Biochemist: The target is bacterial cyclopropane-fatty-acyl-phospholipid synthase: MSHYDMGNDFFRLVLDPEMIYSCALFEDGDDLVTAQRRKLDHHIEAAGAANAARVLDIGCGWGAMLRRLVDHAGVAHAVGLTLSPSQAAWIRDGKNPKIEVLEQDWRDHKPERRYDAIISVGAFEHFVQKGLDPAAKLKSYREFFAYCDSVLAINGKVSLQTIAYSERTKVQPLLDKTFPESDLPLEWEPIAAAEGTFSLIAARNDADHYYRTLVLWEQNLLANYDKAVELVGKSHTDEFRRYLRMSAGGFRAGMVSLMRYSFRKKY

The starting minibinder is: FPKVEDFHVDDYSDEELEALESLTDAELREQLYEKFKATGMESEAEIQEIVDTLAEVTVMLLAEWRARNA

Folding the sequences together gives this model.
Amino acid sequence: MSHYDMGNDFFRLVLDPEMIYSCALFEDGDDLVTAQRRKLDHHIEAAGAANAARVLDIGCGWGAMLRRLVDHAGVAHAVGLTLSPSQAAWIRDGKNPKIEVLEQDWRDHKPERRYDAIISVGAFEHFVQKGLDPAAKLKSYREFFAYCDSVLAINGKVSLQTIAYSERTKVQPLLDKTFPESDLPLEWEPIAAAEGTFSLIAARNDADHYYRTLVLWEQNLLANYDKAVELVGKSHTDEFRRYLRMSAGGFRAGMVSLMRYSFRKKY
Amino acid sequence: FPKVEDFHVDDYSDEELEALESLTDAELREQLYEKFKATGMESEAEIQEIVDTLAEVTVMLLAEWRARNA
């Protein structure tokens, strides 16, 4: 059972008001709300999505990116993919006619019209089966980029955010079970996987920003501790707090990186 | 807190298990200790408990892996 199973009401106690469950992007003086908005706008710019007719958000969470695309970036139609029924229901309750959410794996999504841009934040970590050898893992990542190529219009861009290994030491497999985000890509693997279909525009490592994000989420959880216990019980609340602390430590210590990539379709 | 029963040999590739096998117990413990010490988030007692657990996990994983390859 993953930490995503604790329900919308629990996550409202921890996350920002837009329900963004991914790393923010901070400038000096930012609070969490401002940093999360900056992160959304970073990916929108990196994907060239402003004023686009159609944009796909793979792993859309509770829909903050979808809303930002249509409400602030001039996008005519935003399509989000999620495997979570509760996230899909949350998005549909907003009743935005420019937003479509589908409870689909990207492997099953076959749009009739190509997208002008693709954004994927915090989902890439889950695209491969655990225990694959390096070649099989890379092949799975290549399938993702081949898919993006197949549904993306000419000159289209992909903006991607994922947790990644900065280096895979001999002890890393043991460390992966200690941190909930196991079986991650290496920093270079998304670039290698994209080689045949996309050109790399930019890559950056924002690990410190995830440390800052996770610390603020823990502070929110603690500020709402009694309500969190009412919703999911003390055991789950304390487990999630531990998850936040250990994850923050991992980014601080350089065990993992938070990578943001942008790619342009070659042909 | 990691527990030995949370670790299963099927979650690891042969390459990963070979890498673990290449470390002595002392090398494994030192590398784990330095990683957890660098987090700044655990007491020395907690770090030592985690290191002890993961060292035990390594013995168990390698024993099971070797048995399957016999």

Structural biologist: All the structures and outcomes here are computed, not measured, so real binding may differ.

Biochemist: What does F7Y do in the first round?

Structural biologist: The predicted effect is positive, and this variant becomes the parent sequence. Phe7, in the binder's opening loop, lies against the target's Lys177, and so does Tyr7. The added hydroxyl may suit a charged neighbour, but no new contact explains the gain.

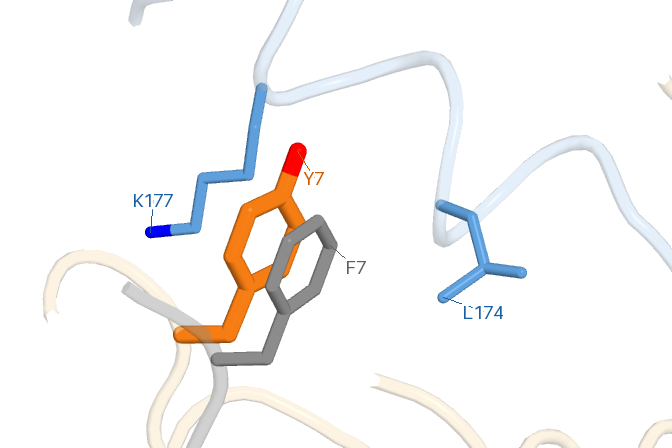
F7Y beside the target's Leu174 and Lys177, with the old side chain gray, the new one orange and target residues blue. The close-ups each come from a single predicted structure, whose polar contacts are dashed; a bond that most other predictions lack is treated as absent in the text.

Biochemist: How about E16F, L23F and F36Y together?

Structural biologist: Predicted binding is much weaker, so we drop them. The binder's Glu16, in helix 1, had a salt bridge to the target's Arg168, its loop residue Leu23 touched Lys170, and Phe36 in helix 2 rested on Leu175, Thr178 and Met246. The variant has no reliable placement on the target. Crowding is plausible, but no single swap can be blamed.

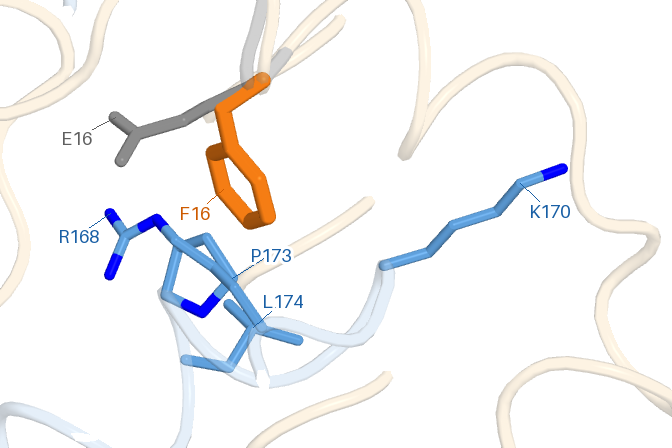
E16F overlaid on the parent's pose, near the target's Arg168, Lys170, Pro173 and Leu174.

Biochemist: And Q31M, in helix 2?

Structural biologist: The modelled interaction is essentially unchanged, and Gln31 stays. Either side chain leans on the target's Val171, so a greasier one seems to offer little, even though the binder's Met41 also picks up Ala248.

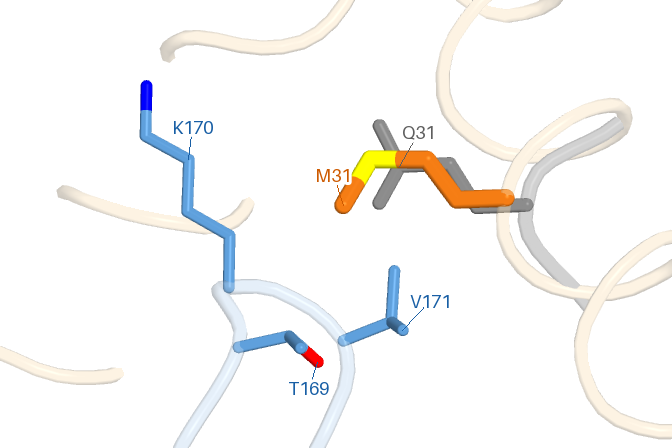
Q31M with the target's Thr169, Lys170 and Val171.

Biochemist: What happens with L54T, in helix 3?

Structural biologist: It is expected to be a weaker binder, so we keep Leu54. Threonine still reaches the target's Leu174, and contacts appear elsewhere, including the binder's Pro2 with Lys177 and Thr178. Being shorter, more polar and less suited to a helix, it probably makes a poorer partner for that leucine.

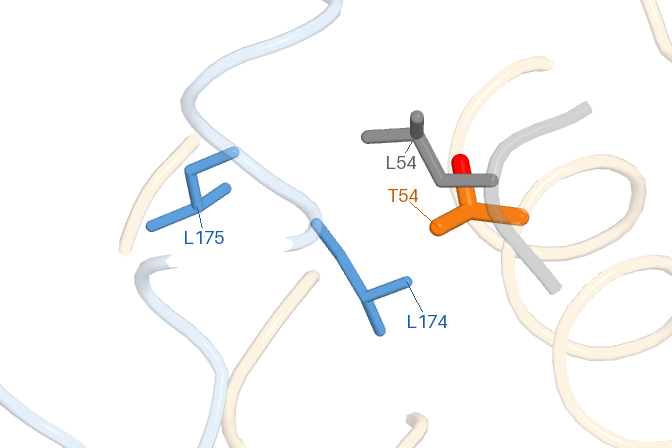
L54T next to the target's Leu174 and Leu175.

Biochemist: What about E16S on its own?

Structural biologist: Predicted binding stays about level, and the parent sequence stands. Serine gives up the salt bridge to the target's Arg168 and only grazes Pro173, while the binder's Asp11 loses its pairing with Lys177. The swap also removes a negative charge near the target's Asp183, which may offset those losses.

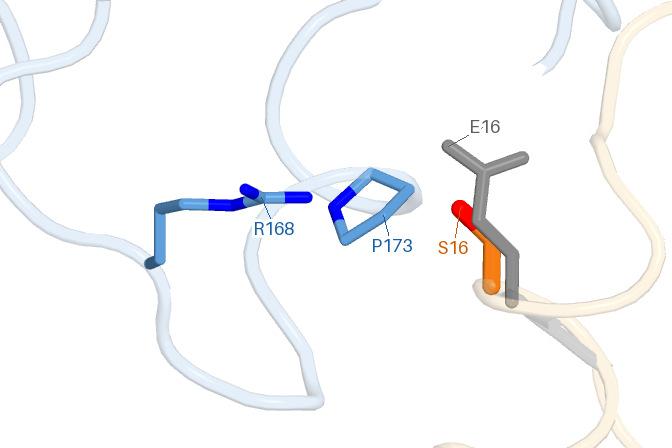
E16S with the target's Arg168 and Pro173.

Biochemist: What does E15Y do, one position earlier?

Structural biologist: The modelled interaction gets much stronger, giving us a new parent sequence. Glu15 hardly reached the target's Pro134, whereas Tyr15 lies against both Asp133 and Pro134. A ring stacks well on proline, and no longer brings negative charge toward the aspartate.

Nearby, the binder's Asp11 gains a backbone hydrogen bond with Lys130, and Ser13 bonds to the backbone of Gly131. Anchoring on this target loop apparently outweighs losing the salt bridges to Lys177 and Arg168, along with Phe1's contact with Arg242.

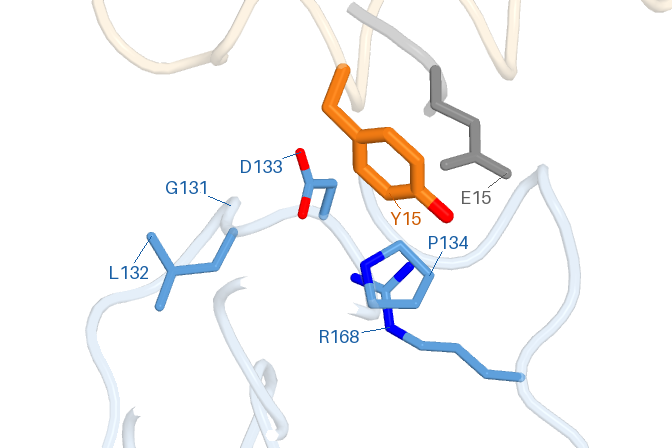
E15Y beside the target's Gly131, Leu132, Asp133, Pro134 and Arg168.

Biochemist: How does the round with A26E, E34R and I50H go?

Structural biologist: It is superior by the score, and all three are carried forward. Binder positions 26 and 34 in helix 2, and 50 in helix 3, make no lasting contact with the target before or after. Elsewhere, Pro2 now meets the target's Lys177 and Ala38 meets Met255. The effect may be indirect, through how the helices settle, and I can't credit any one swap.

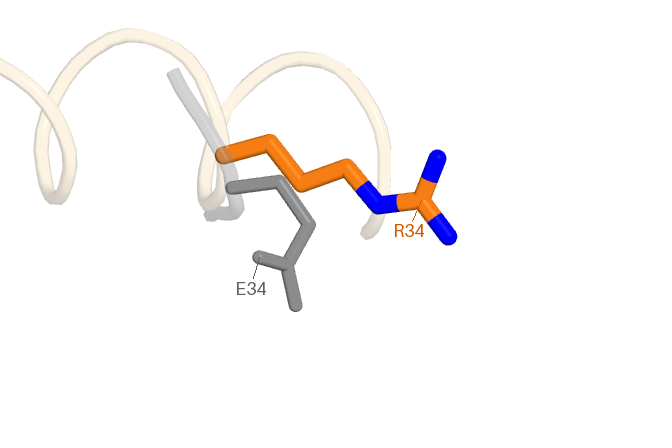
E34R, with no target residue close enough to be drawn.

Biochemist: Next come P2I, S13Q and F36V.

Structural biologist: The predicted effect is strongly negative, so none is kept. In the parent sequence, Pro2 touches the target's Lys177, Ser13 bonds to Gly131, and Phe36 covers Leu175, Thr178 and Phe179. The variant finds no convincing binding position. Valine may be too small for that patch, or glutamine too long for serine's bond, but the swaps can't be separated.

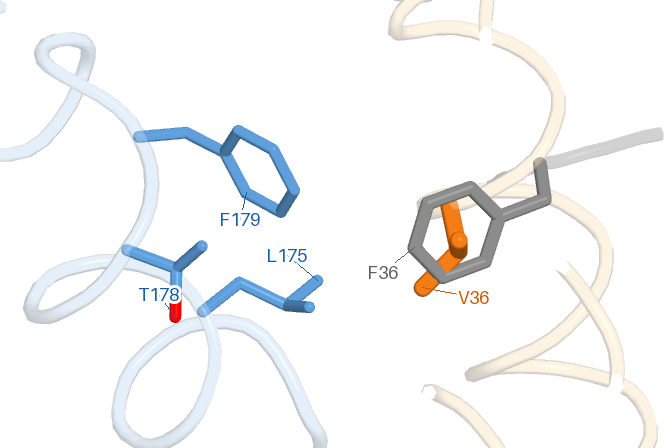
F36V with the target's Leu175, Thr178 and Phe179.

Biochemist: And if E16S comes with F1W and L32M?

Structural biologist: That is expected to be a far weaker binder, and we discard it. The binder's terminal Phe1 sat on the target's Thr178, and Leu32 in helix 2 on Val171 and Leu174; the variant's placement is uncertain. E16S was neutral earlier, but Glu16 now forms a salt bridge with Lys130, so losing it could cost more. Either hydrophobic replacement might also fit badly.

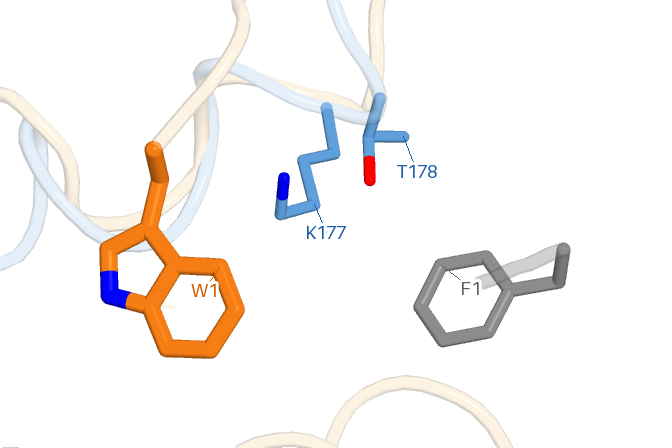
F1W overlaid on the parent's pose, near the target's Lys177 and Thr178.

Biochemist: What does T39I do, in helix 2?

Structural biologist: The predicted effect is neutral, so Thr39 remains. Threonine touches the target's Phe179, and isoleucine adds Met246, Gly249 and Met255, as suits a nonpolar patch. The binder's Asp6 and Tyr12 gain hydrogen bonds too. However, its Met41 leaves Arg245 and Met246, and Phe36 leaves Thr178, so gains and losses seem to cancel.

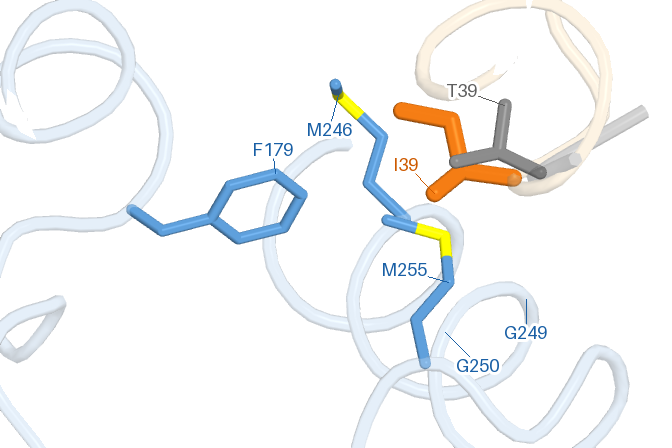
T39I among the target's Phe179, Met246, Gly249, Gly250 and Met255.

Biochemist: How do Y15F, A19P and M41R fare?

Structural biologist: The modelled interaction gets much weaker, and we leave them behind. The binder's Tyr15 lay on the target's Asp133 and Pro134, Ala19 on Lys170, and the loop residue Met41 on Arg245 and Met246. No dependable complex emerges. Proline could disrupt helix 1, and arginine could repel Arg245, so this says little about Tyr15's hydroxyl alone.

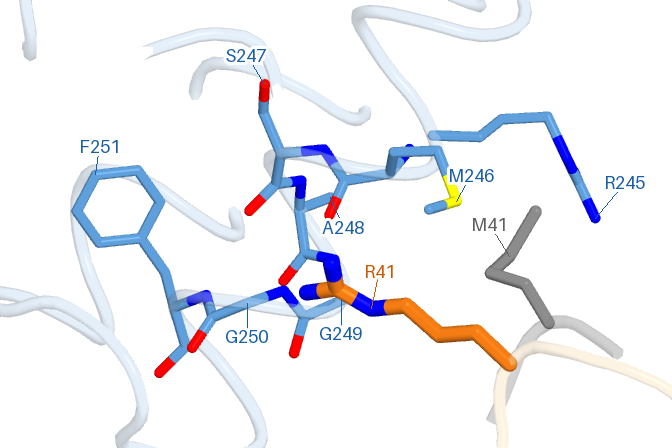
M41R overlaid on the parent's pose, beside the target's stretch from Arg245 to Phe251.

Biochemist: What about Y7F, Y15E and H50I, which restore starting residues?

Structural biologist: The variant is far inferior by the score, so the parent sequence holds. Phe7 still touches the target's Lys177, and position 50 still has no lasting target contact. Glu15, though, merely brushes Asp133 and loses Pro134. The hydrogen bonds to Lys130 and Gly131 vanish, while the old salt bridges to Lys177 and Arg168 return. This mirrors the E15Y round, making position 15 the likeliest cause, although the others may contribute.

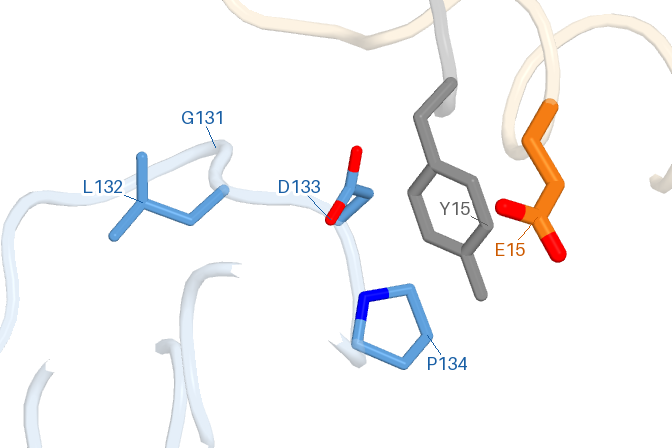
Y15E with the target's Gly131, Leu132, Asp133 and Pro134.

Biochemist: And Y15E combined with Y12H and L20H?

Structural biologist: Predicted binding is much weaker, and these are dropped too. The binder's loop residue Tyr12 rested on the target's Pro173, and Leu20 in helix 1 on Leu174. With both turned into more polar histidines and the ring at 15 gone, the variant cannot be placed with confidence. Lost hydrophobic packing is a reasonable guess, though each swap's share is unknown.

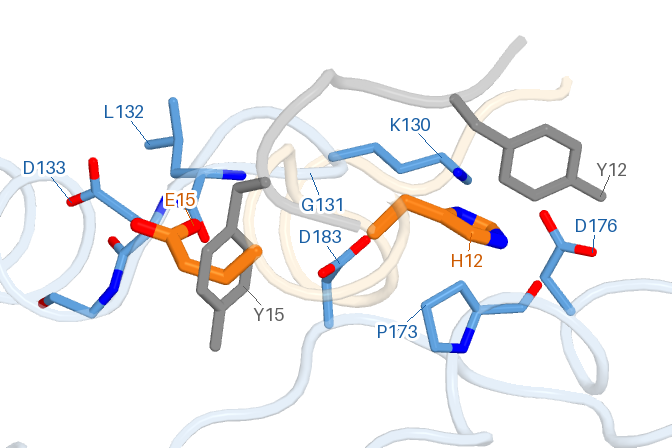
Y12H and Y15E overlaid on the parent's pose, near target residues including Lys130, Asp133, Pro134, Pro173 and Asp176.

Biochemist: What does Y12F do alone?

Structural biologist: The predicted effect is negative, so Tyr12 stays. Phenylalanine keeps the target's Pro173 and adds Leu174, and the binder's Glu16 is no longer close to Asp183. Those changes look favorable and don't explain the result. Perhaps the hydroxyl suits the polar surroundings.

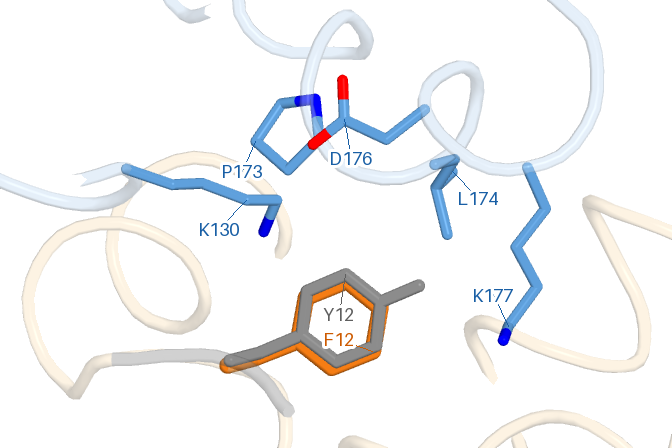
Y12F with the target's Lys130, Pro173, Leu174, Asp176 and Lys177.

Biochemist: And L61S, in helix 3?

Structural biologist: The modelled interaction gets weaker, and we retain Leu61. It only skims the target's Leu174, and serine loses even that, although the binder's Tyr12 gains a contact there. So light a touch hardly explains the drop; leucine may also support the binder's own fold.

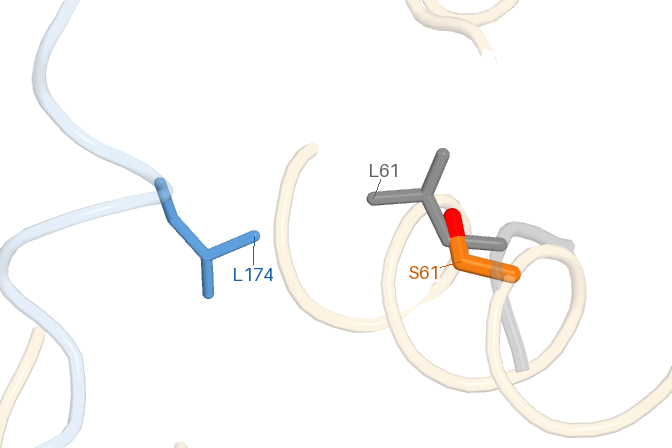
L61S near the target's Leu174.

Biochemist: Which design comes out best overall?

Structural biologist: The one carrying F7Y, E15Y, A26E, E34R and I50H. It has a confidently modelled interface and is expected to be a much stronger binder than the start: FPKVEDYHVDDYSDYELEALESLTDEELREQLYRKFKATGMESEAEIQEHVDTLAEVTVMLLAEWRARNA

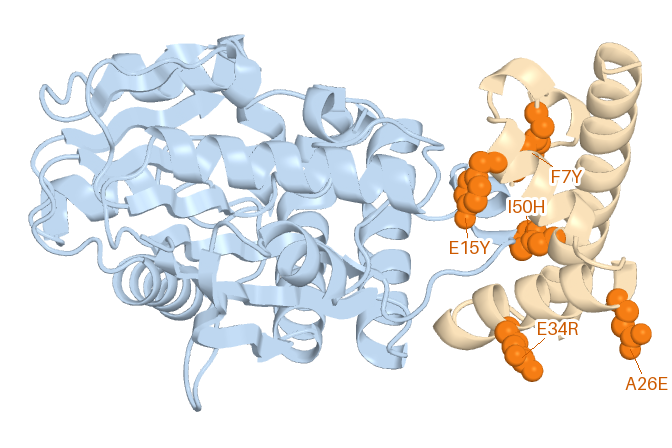
The final complex, with the target pale blue, the binder pale orange and side chains that differ from the start as orange spheres.

Biochemist: So what does this target want from a binder?

Structural biologist: The predictions favor a grip on the target's stretch from Lys130 to Pro134. Tyrosine at binder position 15 is the clearest gain, accompanied by hydrogen bonds from Asp11 and Ser13 and a salt bridge from Glu16. They also prefer tyrosine to phenylalanine at 7, against Lys177, and at 12, against Pro173.

In the modelled complex, the binder's Leu20, Leu32 and Phe36 cover the target's largely nonpolar surface from Val171 to Phe179, and Met41 reaches Arg245 and Met246. Keeping those hydrophobic looks sensible, though they were only changed alongside other swaps. Positions 31 and 39 tolerate greasier side chains without predicted benefit.

The predictions argue against glutamate at 15, small polar replacements for Leu54 or Leu61, and changing several contact residues at once. They favor well-placed packing and backbone hydrogen bonds over simply adding contacts or preserving every salt bridge.